Side-chain swaps in an antibody against a Pseudomonas syringae BON domain

A tryptophan near the end of a helix is the landmark of this site on a BON domain-containing protein from the Pseudomonas syringae group. The same helix presents a histidine, several charged side chains and, at its other end, a second tryptophan. The binder is an antibody Fv. Every structure described here, and every gain, loss or tie, is a computational estimate rather than a measurement.

Target sequence: MGLDNLLVIRSKVDIQDIKRLIEEALARSSELDPTRIRICADGDQVKLEGTVHRWRERKAVEHIAWAVPGVKHVENHLLIT

Starting Fv: VH: QVQLVQSGAEVKKPGSSVKVSCKASGGTISKYLISWVRQAPGQGLEWMGWINPRSGGTNYAQKFQGRVIITADESSNTAYMELNSLKSEDTAVYYCAKTGDLDAIYNLDLDLFPFDIWGQGTMVTVSS VL: DIVLTQTPLSLPVSLGDQASISCRSSQSLDDSDGDSDLHWYLQKPGQSPKLLIYKVSNRASGVPDRFSGSGSGTDFTLKISRVEAEDLGVYFCSQDLGYRGNTFGAGTKLELK

Folding the sequences together gives this model.
Amino acid sequence: MGLDNLLVIRSKVDIQDIKRLIEEALARSSELDPTRIRICADGDQVKLEGTVHRWRERKAVEHIAWAVPGVKHVENHLLIT
Amino acid sequence: QVQLVQSGAEVKKPGSSVKVSCKASGGTISKYLISWVRQAPGQGLEWMGWINPRSGGTNYAQKFQGRVIITADESSNTAYMELNSLKSEDTAVYYCAKTGDLDAIYNLDLDLFPFDIWGQGTMVTVSS
Amino acid sequence: DIVLTQTPLSLPVSLGDQASISCRSSQSLDDSDGDSDLHWYLQKPGQSPKLLIYKVSNRASGVPDRFSGSGSGTDFTLKISRVEAEDLGVYFCSQDLGYRGNTFGAGTKLELK
């Protein structure tokens, strides 16, 4: 496999690492339902979609995403229902 | 306990840039969200933006988008705010301020968002 | 955008007076938990702002119990039961939008008559 294949593999792993790390951090909280939250990572940019019940939960999910190493921007599109 | 110590006063000409530093002591800057807030003489407080020093993520107030750059260096335990294309209206005291410990988010301790510690302020004077 | 309107802008007092400062938001600040991210800061002359009250009514560490905060929805109040000389300065209310930033009221200057 050439360098191009290694670069593609590393890029894909970096995206999955950020998404996976955010999902793992969400699972540490007993108050959040990670199944209602979708995480879309594109490089160092993260988009949060889905629903939460409270403003506090919306804040917490964004905090969790920002705390992950390598995250440089978060778009919070979570809706409060 | 944690203190934020800012760089000294600066006098600048219109059109130039300024870079103000904010060094944490008695704690680790990457534990906190660091905001920059300014206050023109005799005026109120105006939020400029924040940085997460751990991730390098930032968000800027719309008024400053395109002119402000907030950075952090974990190895020196210091955050920076750079304001470009200075105008006389940018004459102000510039403060850095921190939230509570961001790791508390895993316990959903969300009382961390107020600015509990502020730097001493840095006067930036823009005059021709 | 949320606008915070403080009244009065200047509040002359005598030491020992009770003082009351209002902060009104353009939109309800209540969240789904009934909590509001409305904070109060005091800036004494020549000093940085300091956190006084967070989440409407919680006193920050070291803040005397003569300070109390109350309110919900759009109307919030800071009260000082007995003004002391060290209480003089400018009081700001602030609304915390989380990672979207912060808004500040214009300030209320508490000063001697």

Heavy-chain residues carry the prefix H:, light-chain residues L:, and target residues none. Numbering is sequential along each chain. Each variant is made from, and compared with, the best design so far, called the reference.

At the start, H:Trp50 rests against the landmark Trp66, while H:Asn52 and H:Ser55 hydrogen-bond to the backbones of Trp66 and Val71. CDR-H3 lies along the helix from Arg56 to Ile64, and L:Tyr99 meets Glu62, His63 and Trp66. The acidic CDR-L1 faces Arg54, Trp55, Arg56 and Lys59.

L:D31E leaves the modelled interface about as good as before. L:Asp31 lies against Trp55, whereas the longer glutamate only grazes it. The charge is unchanged, and this particular contact seems to matter little. The starting design remains the reference.

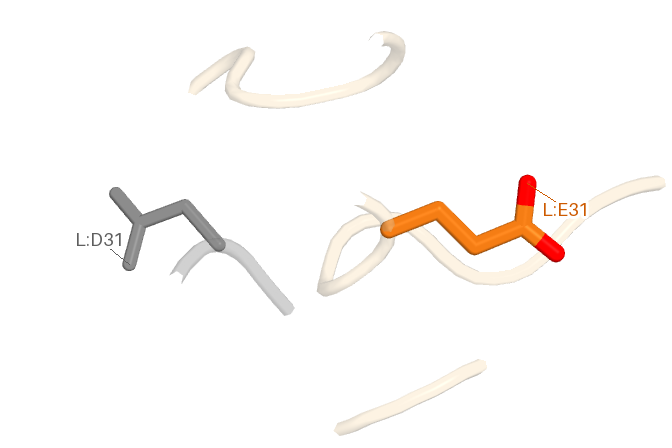
L:D31E, with no target residue close enough to draw; in the close-ups, old side chains are gray, new ones orange and target residues blue. Dashes in these pictures mark polar contacts in a single prediction; some don't hold up in repeat predictions, and the text doesn't count them.

H:Y106F with H:F113M performs on a par with the reference in silico. Without its hydroxyl, H:Phe106 cannot keep the tyrosine's hydrogen bond to Arg28, and it moves from Ala25 and Arg28 to Ile64. H:Met113 loses the phenylalanine's contact with His63, but H:Leu102 now engages that histidine, perhaps compensating. Neither swap is kept.

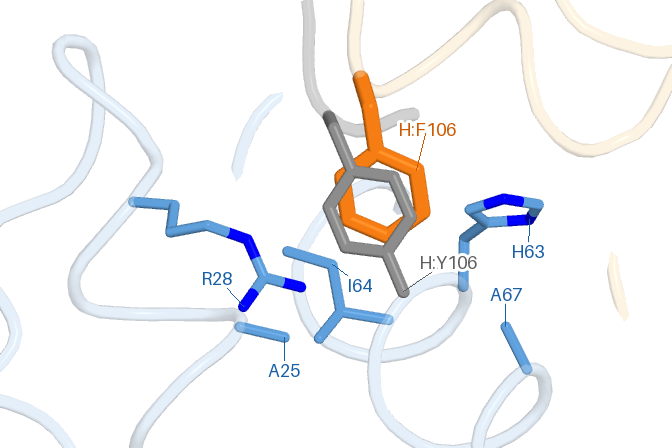
H:Y106F with target residues Ala25, Arg28, His63, Ile64 and Ala67.

H:L110I with L:D96Y is expected to hurt. In the reference, H:Leu110 sits against Arg56 and Ala60, and L:Asp96 has no stable target contact. The variant cannot be placed reliably on the target, so its contacts offer no explanation. Either the altered branching in CDR-H3 or the new ring in CDR-L3 could be responsible, and both are dropped.

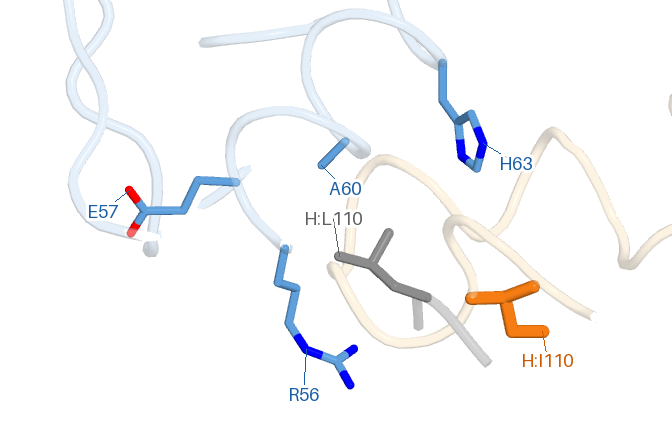
H:L110I laid onto the earlier design's pose, with Arg56, Glu57, Ala60 and His63.

With L:D31F and L:Y99T, the predicted result hardly changes. L:Phe31 lies on Trp55 as the aspartate did. L:Thr99 keeps the tyrosine's contacts with Glu62, His63 and Trp66 and hydrogen-bonds to Glu62, suggesting that a smaller hydroxyl-bearing residue can serve here. The reference stands.

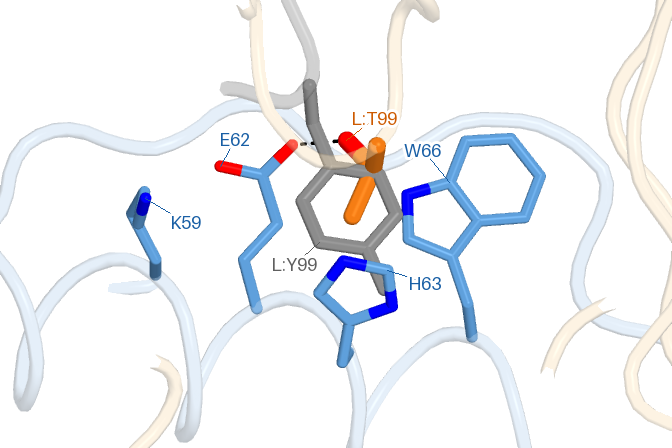
L:Y99T with Lys59, Glu62, His63 and Trp66.

H:N107P with L:S32D outperforms the reference in silico. L:Asp32 keeps the serine's hydrogen bond to the Trp55 backbone and also settles against Arg54 and Trp55, where a negative charge should suit the basic surroundings. Neither asparagine nor proline at H:107 holds a steady contact in this model, though proline may stiffen the loop. The credit cannot be divided, and both swaps enter the new reference.

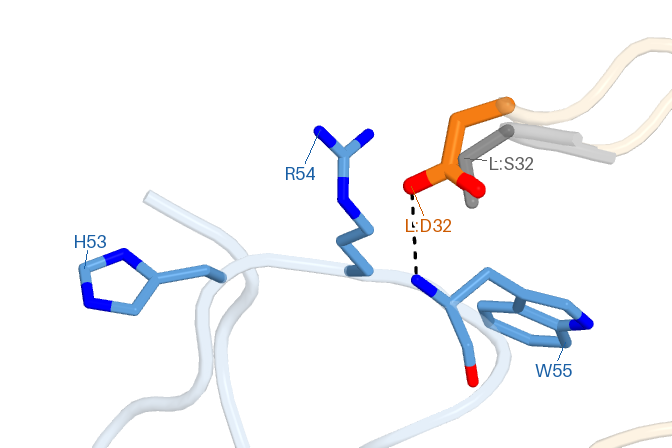
L:S32D with His53, Arg54 and Trp55, the old binder laid onto the new pose.

H:I105D with H:L108F is predicted to be neutral. H:Leu108 touches Glu31, Arg56 and Ala60; the broader phenylalanine also reaches Leu32 and Glu57, and its backbone hydrogen-bonds to Arg56. H:105 has no stable contact before or after. The aspartate might cancel a benefit from the ring, but the pair cannot show this. Neither is retained.

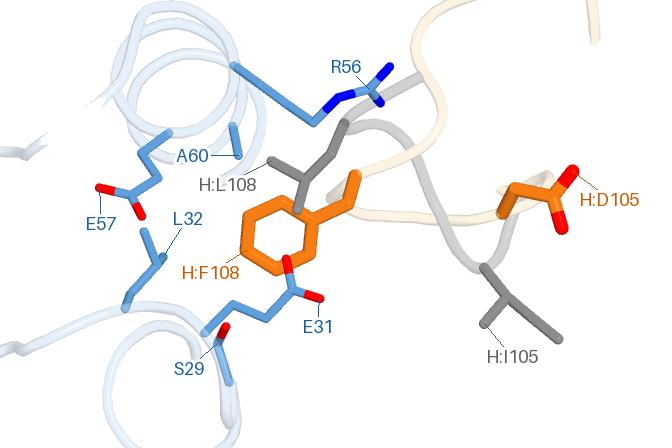
H:L108F and H:I105D with Ser29, Glu31, Leu32, Arg56, Glu57 and Ala60.

Combining H:R54F, H:P107F and L:D32K produces a tie in silico. H:Phe54 loses the arginine's faint contact with Ala67, and H:Phe107 just brushes Glu31. L:Lys32 stays on Trp55 but gives up the aspartate's hydrogen bond and its contact with Arg54. The pose shifts, and new CDR-H3 contacts with Ala25, Ser29 and Ile64 may offset the losses. The reference is unchanged.

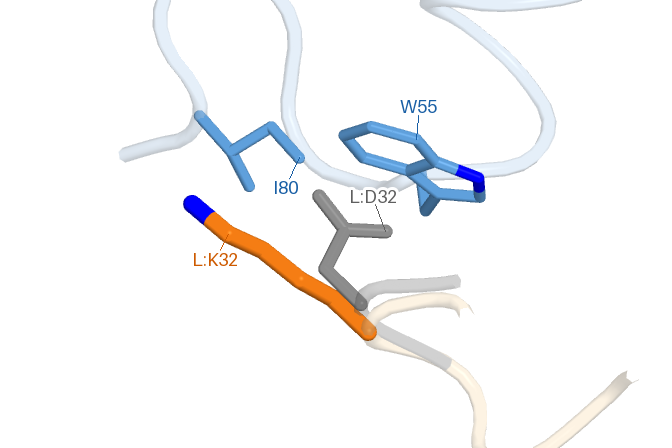
L:D32K with Trp55 and Ile80, the old binder laid onto the new pose.

L:D31G with L:D33A is expected neither to help nor to hurt. Glycine abandons Trp55, and alanine gives up the salt bridges from L:Asp33 to Arg54 and Arg56. The Fv settles differently, with CDR-H3 gaining contacts at Glu57, Lys59 and His63. Exposed salt bridges compete with water, which may also make their loss affordable. Both swaps are set aside.

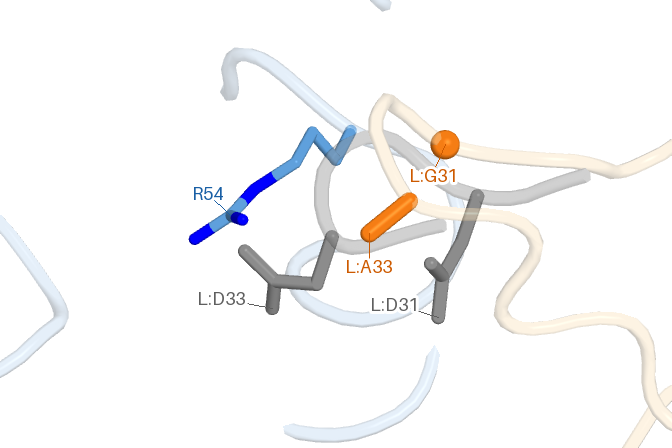
L:D33A and L:D31G with Arg54, the old binder laid onto the new pose.

With H:S55N, H:G56S and L:D33A, the modelled interface deteriorates. H:Asn55 trades the serine's contact with Pro69 for a hydrogen bond to the Val71 backbone, and H:Ser56 loses the glycine's light touch on Lys72. The L:Asp33 salt bridges vanish again, and in the shifted pose H:Asn52 releases the Trp66 backbone. Since L:D33A was tolerated before, suspicion falls on the CDR-H2 swaps or the combination. None is kept.

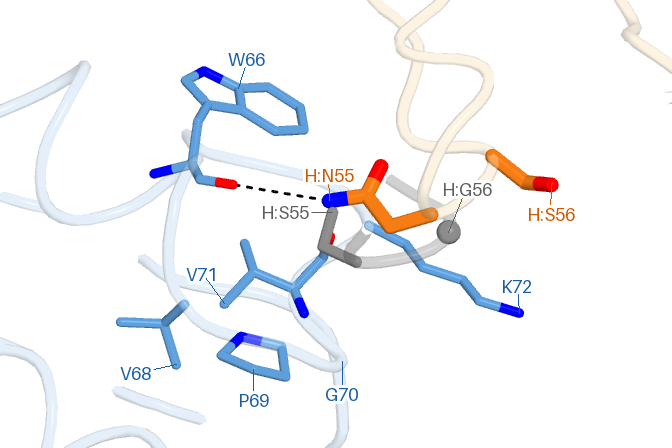
H:S55N and H:G56S with Trp66, Val68, Pro69, Gly70, Val71 and Lys72.

The variant carrying H:G57V, L:D32S and L:Y99F underperforms by a wide margin in silico. In the reference, H:Gly57 skims Val71 and Lys72, L:Asp32 engages Arg54 and Trp55, and L:Tyr99 hydrogen-bonds to His63. Valine may strain the CDR-H2 turn, and phenylalanine lacks the hydroxyl that tyrosine and threonine share. No trustworthy pose emerges to test either idea, and all three swaps are discarded.

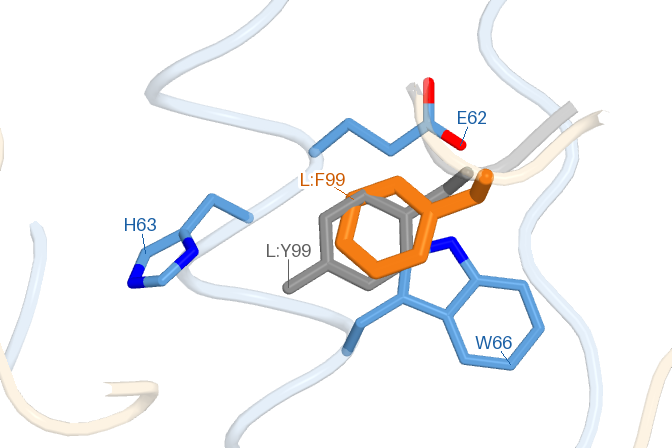
L:Y99F with Glu62, His63 and Trp66.

The modelled interface improves with H:N52I, H:L108F and H:L112F. H:Ile52 exchanges the asparagine's backbone hydrogen bond for nonpolar contact with Trp66. H:Phe108 lies on Ser29, Glu31 and Ala60, with a backbone hydrogen bond to Arg56. H:Phe112 reaches His63, which the leucine did not steadily touch, and H:Arg54 gains a hydrogen bond to the Ala67 backbone. Fuller hydrophobic coverage of the helix plausibly explains the gain, and the three swaps go forward together.

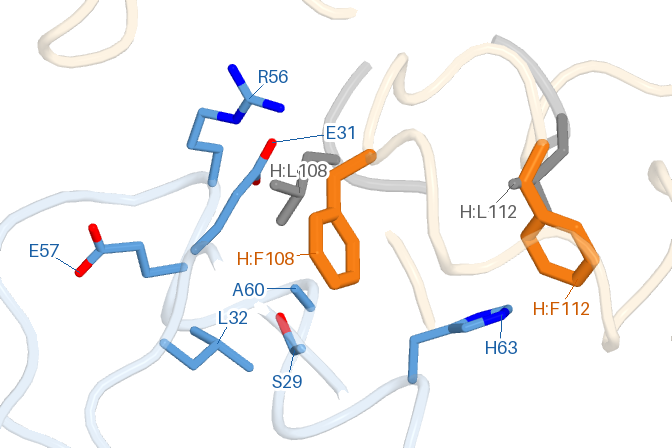
H:L108F and H:L112F with Ser29, Glu31, Leu32, Arg56, Glu57, Ala60 and His63.

H:D101Y on its own is expected to help. Neither side chain makes a lasting target contact, so the effect appears indirect, perhaps through the shape or charge of CDR-H3. The pose adjusts: H:Ala104 meets Ile64, H:Phe108 rests on Arg56 and the L:Asp32 backbone bonds to Arg54, while H:Ser55 and H:Leu102 give up some contacts. This variant becomes the reference.

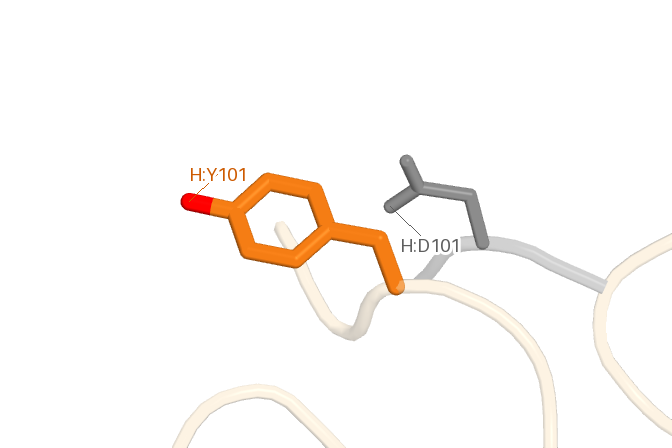
H:D101Y, with no target residue near enough to be drawn.

H:F112L underperforms in silico. The restored leucine only grazes His63, where phenylalanine lay against it, and H:Ala104 slips off Ile64. This single swap shows that the phenylalanine contributes, probably because its flat ring reaches and covers the imidazole better. H:Phe112 stays.

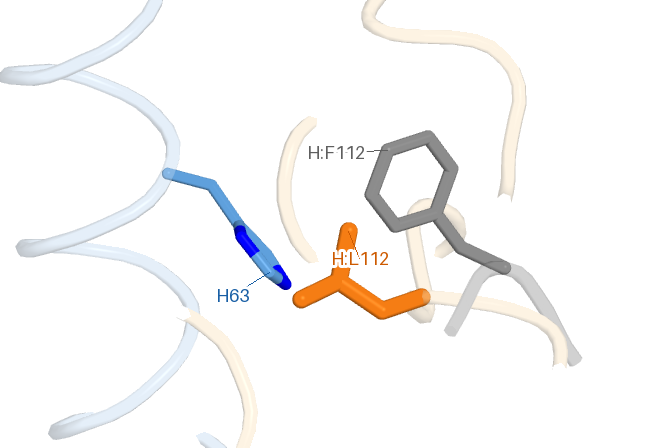
H:F112L with His63, the old binder laid onto the new pose.

After H:T58N, the modelled interface deteriorates. Threonine barely reaches Lys72, and asparagine only brushes Lys72 and Trp66, so direct contacts explain little. The pose moves, however, taking H:Arg54 and H:Leu102 off Ala67 and H:Ser55 off Gly70. The β-branched threonine may support the shape of CDR-H2, and it is retained.

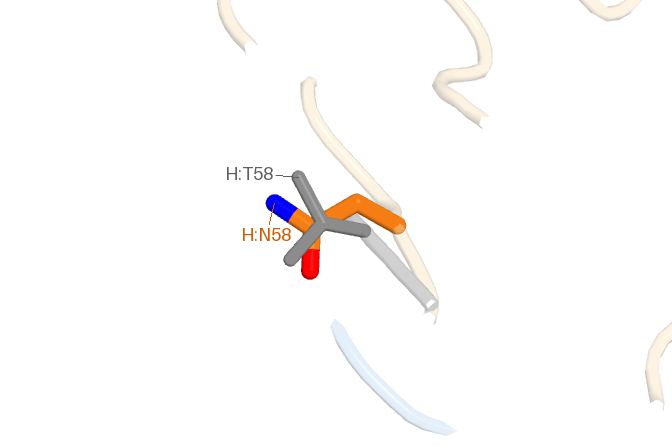
H:T58N, with no target residue within drawing range.

H:A104I with L:D30L is expected to hurt. The alanine sits on Ile64, whereas isoleucine meets Ala25 and Ala67 instead, possibly because it is too bulky for the same spot. L:30 has no steady contact as either residue, though leucine removes a negative charge from the loop facing the basic patch. Either could be the cause, and neither is kept.

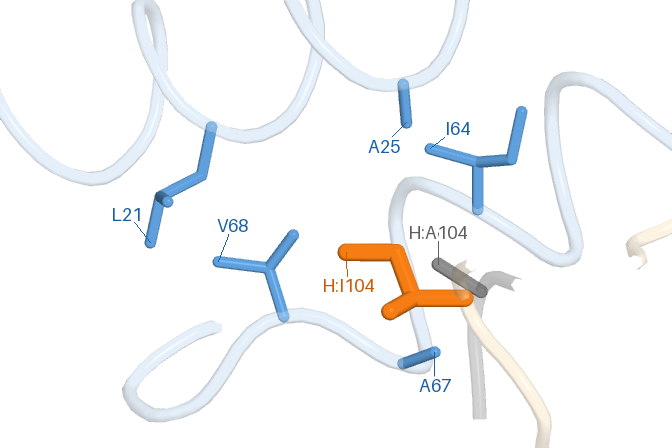
H:A104I with Leu21, Ala25, Ile64, Ala67 and Val68.

Together, H:S55K, H:L110F and H:F112Y fall short of the reference in silico. H:Lys55 replaces the serine's contacts at Gly70 and Val71 with a backbone hydrogen bond to Lys72, a residue of like charge. H:Phe110, previously a leucine without steady contact, takes up His63 while H:Tyr112 leaves it. The pose shifts and contacts with Ala67 are lost, so a ring on His63 does not seem sufficient by itself. The reference holds.

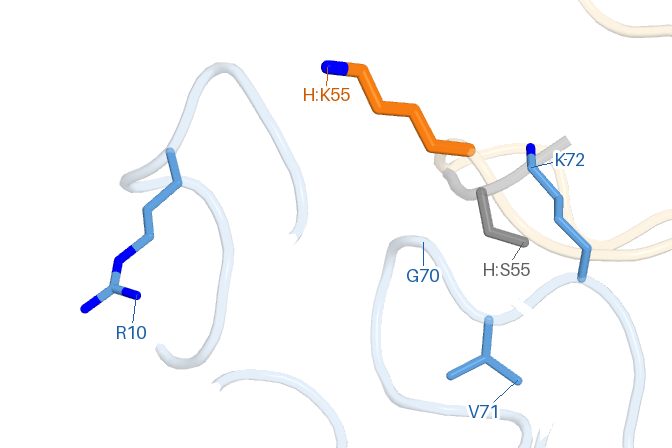
H:S55K with Arg10, Gly70, Val71 and Lys72.

With H:I52W, the modelled interface deteriorates sharply. Tryptophan touches His63 and Ala67 as well as the isoleucine's partner, Trp66. Yet the pose changes, pulling H:Ser55 from Gly70, H:Leu102 from Ala67 and H:Ala104 from Ile64. The indole probably needs more room than the site offers, and H:Ile52 remains.

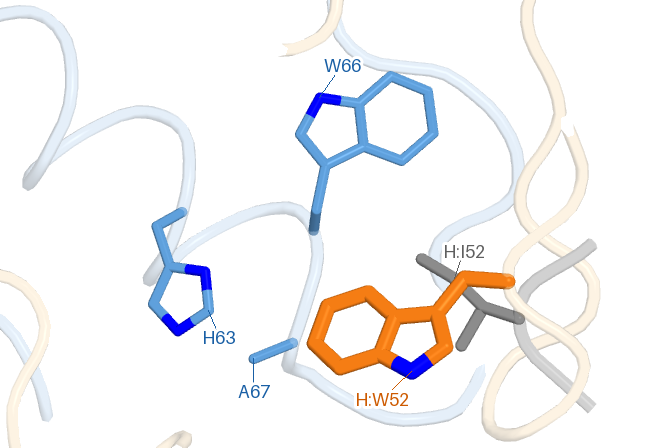
H:I52W with His63, Trp66 and Ala67.

H:F108L with H:F112Y underperforms badly in silico. H:Phe108 spans Glu31, Leu32, Arg56, Glu57 and Ala60, but leucine retains only Ala60. H:Tyr112 again fails to hold His63, perhaps because its hydroxyl fits poorly, and the pose shifts. Both losses may contribute, and the swaps are dropped.

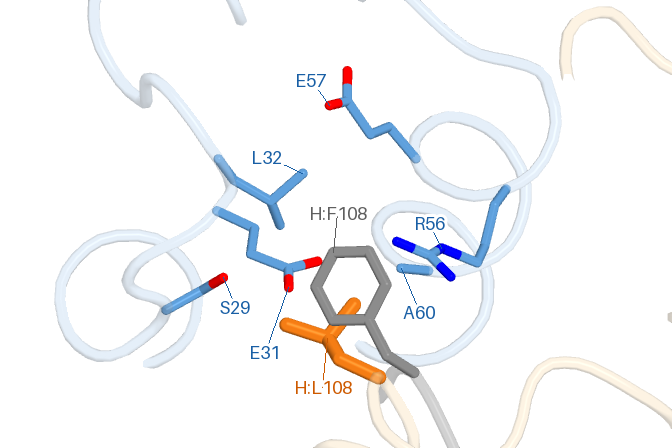
H:F108L with Ser29, Glu31, Leu32, Arg56, Glu57 and Ala60.

The best design overall carries H:N52I, H:D101Y, H:N107P, H:L108F, H:L112F and L:S32D. It far outperforms the starting Fv in silico, and its interface is predicted with confidence.

Final Fv: VH: QVQLVQSGAEVKKPGSSVKVSCKASGGTISKYLISWVRQAPGQGLEWMGWIIPRSGGTNYAQKFQGRVIITADESSNTAYMELNSLKSEDTAVYYCAKTGYLDAIYPFDLDFFPFDIWGQGTMVTVSS VL: DIVLTQTPLSLPVSLGDQASISCRSSQSLDDDDGDSDLHWYLQKPGQSPKLLIYKVSNRASGVPDRFSGSGSGTDFTLKISRVEAEDLGVYFCSQDLGYRGNTFGAGTKLELK

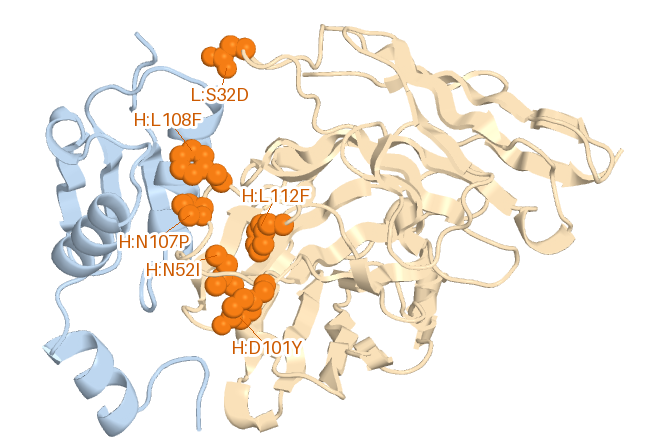
The whole final complex, with the target pale blue, the binder pale orange and side chains that differ from the start as orange spheres.

The predictions favor a binder that covers the helix from Arg56 to Ala67 with well-fitted nonpolar side chains. Trp66 takes H:Trp50 and a medium-sized H:Ile52. His63 prefers phenylalanine to leucine at H:112, the clearest preference at a direct contact. H:Phe108 spans the surface between Leu32 and Ala60, although its effect was never isolated. Compact H:Ala104 and H:Pro107 lie on Ile64, H:Leu102 covers Ala67, and H:Tyr101 appears to help from outside the interface.

Around this core, the favored design uses polar groups: H:Arg54 and H:Ser55 bond to the target backbone, and the L:Tyr99 hydroxyl reaches His63. Aspartates at L:32, L:33 and L:37 face Arg54, Arg56 and Lys59, though individual charges there seem negotiable and L:31 is permissive. The models argue against tryptophan at H:52, leucine at H:112 and asparagine at H:58. Less certainly, since these came with other swaps, they disfavor tyrosine at H:112, changes to H:Leu110, and added bulk at H:55 to H:57 or H:104. Extra contact at one position is not expected to help if it unseats the neighboring loops.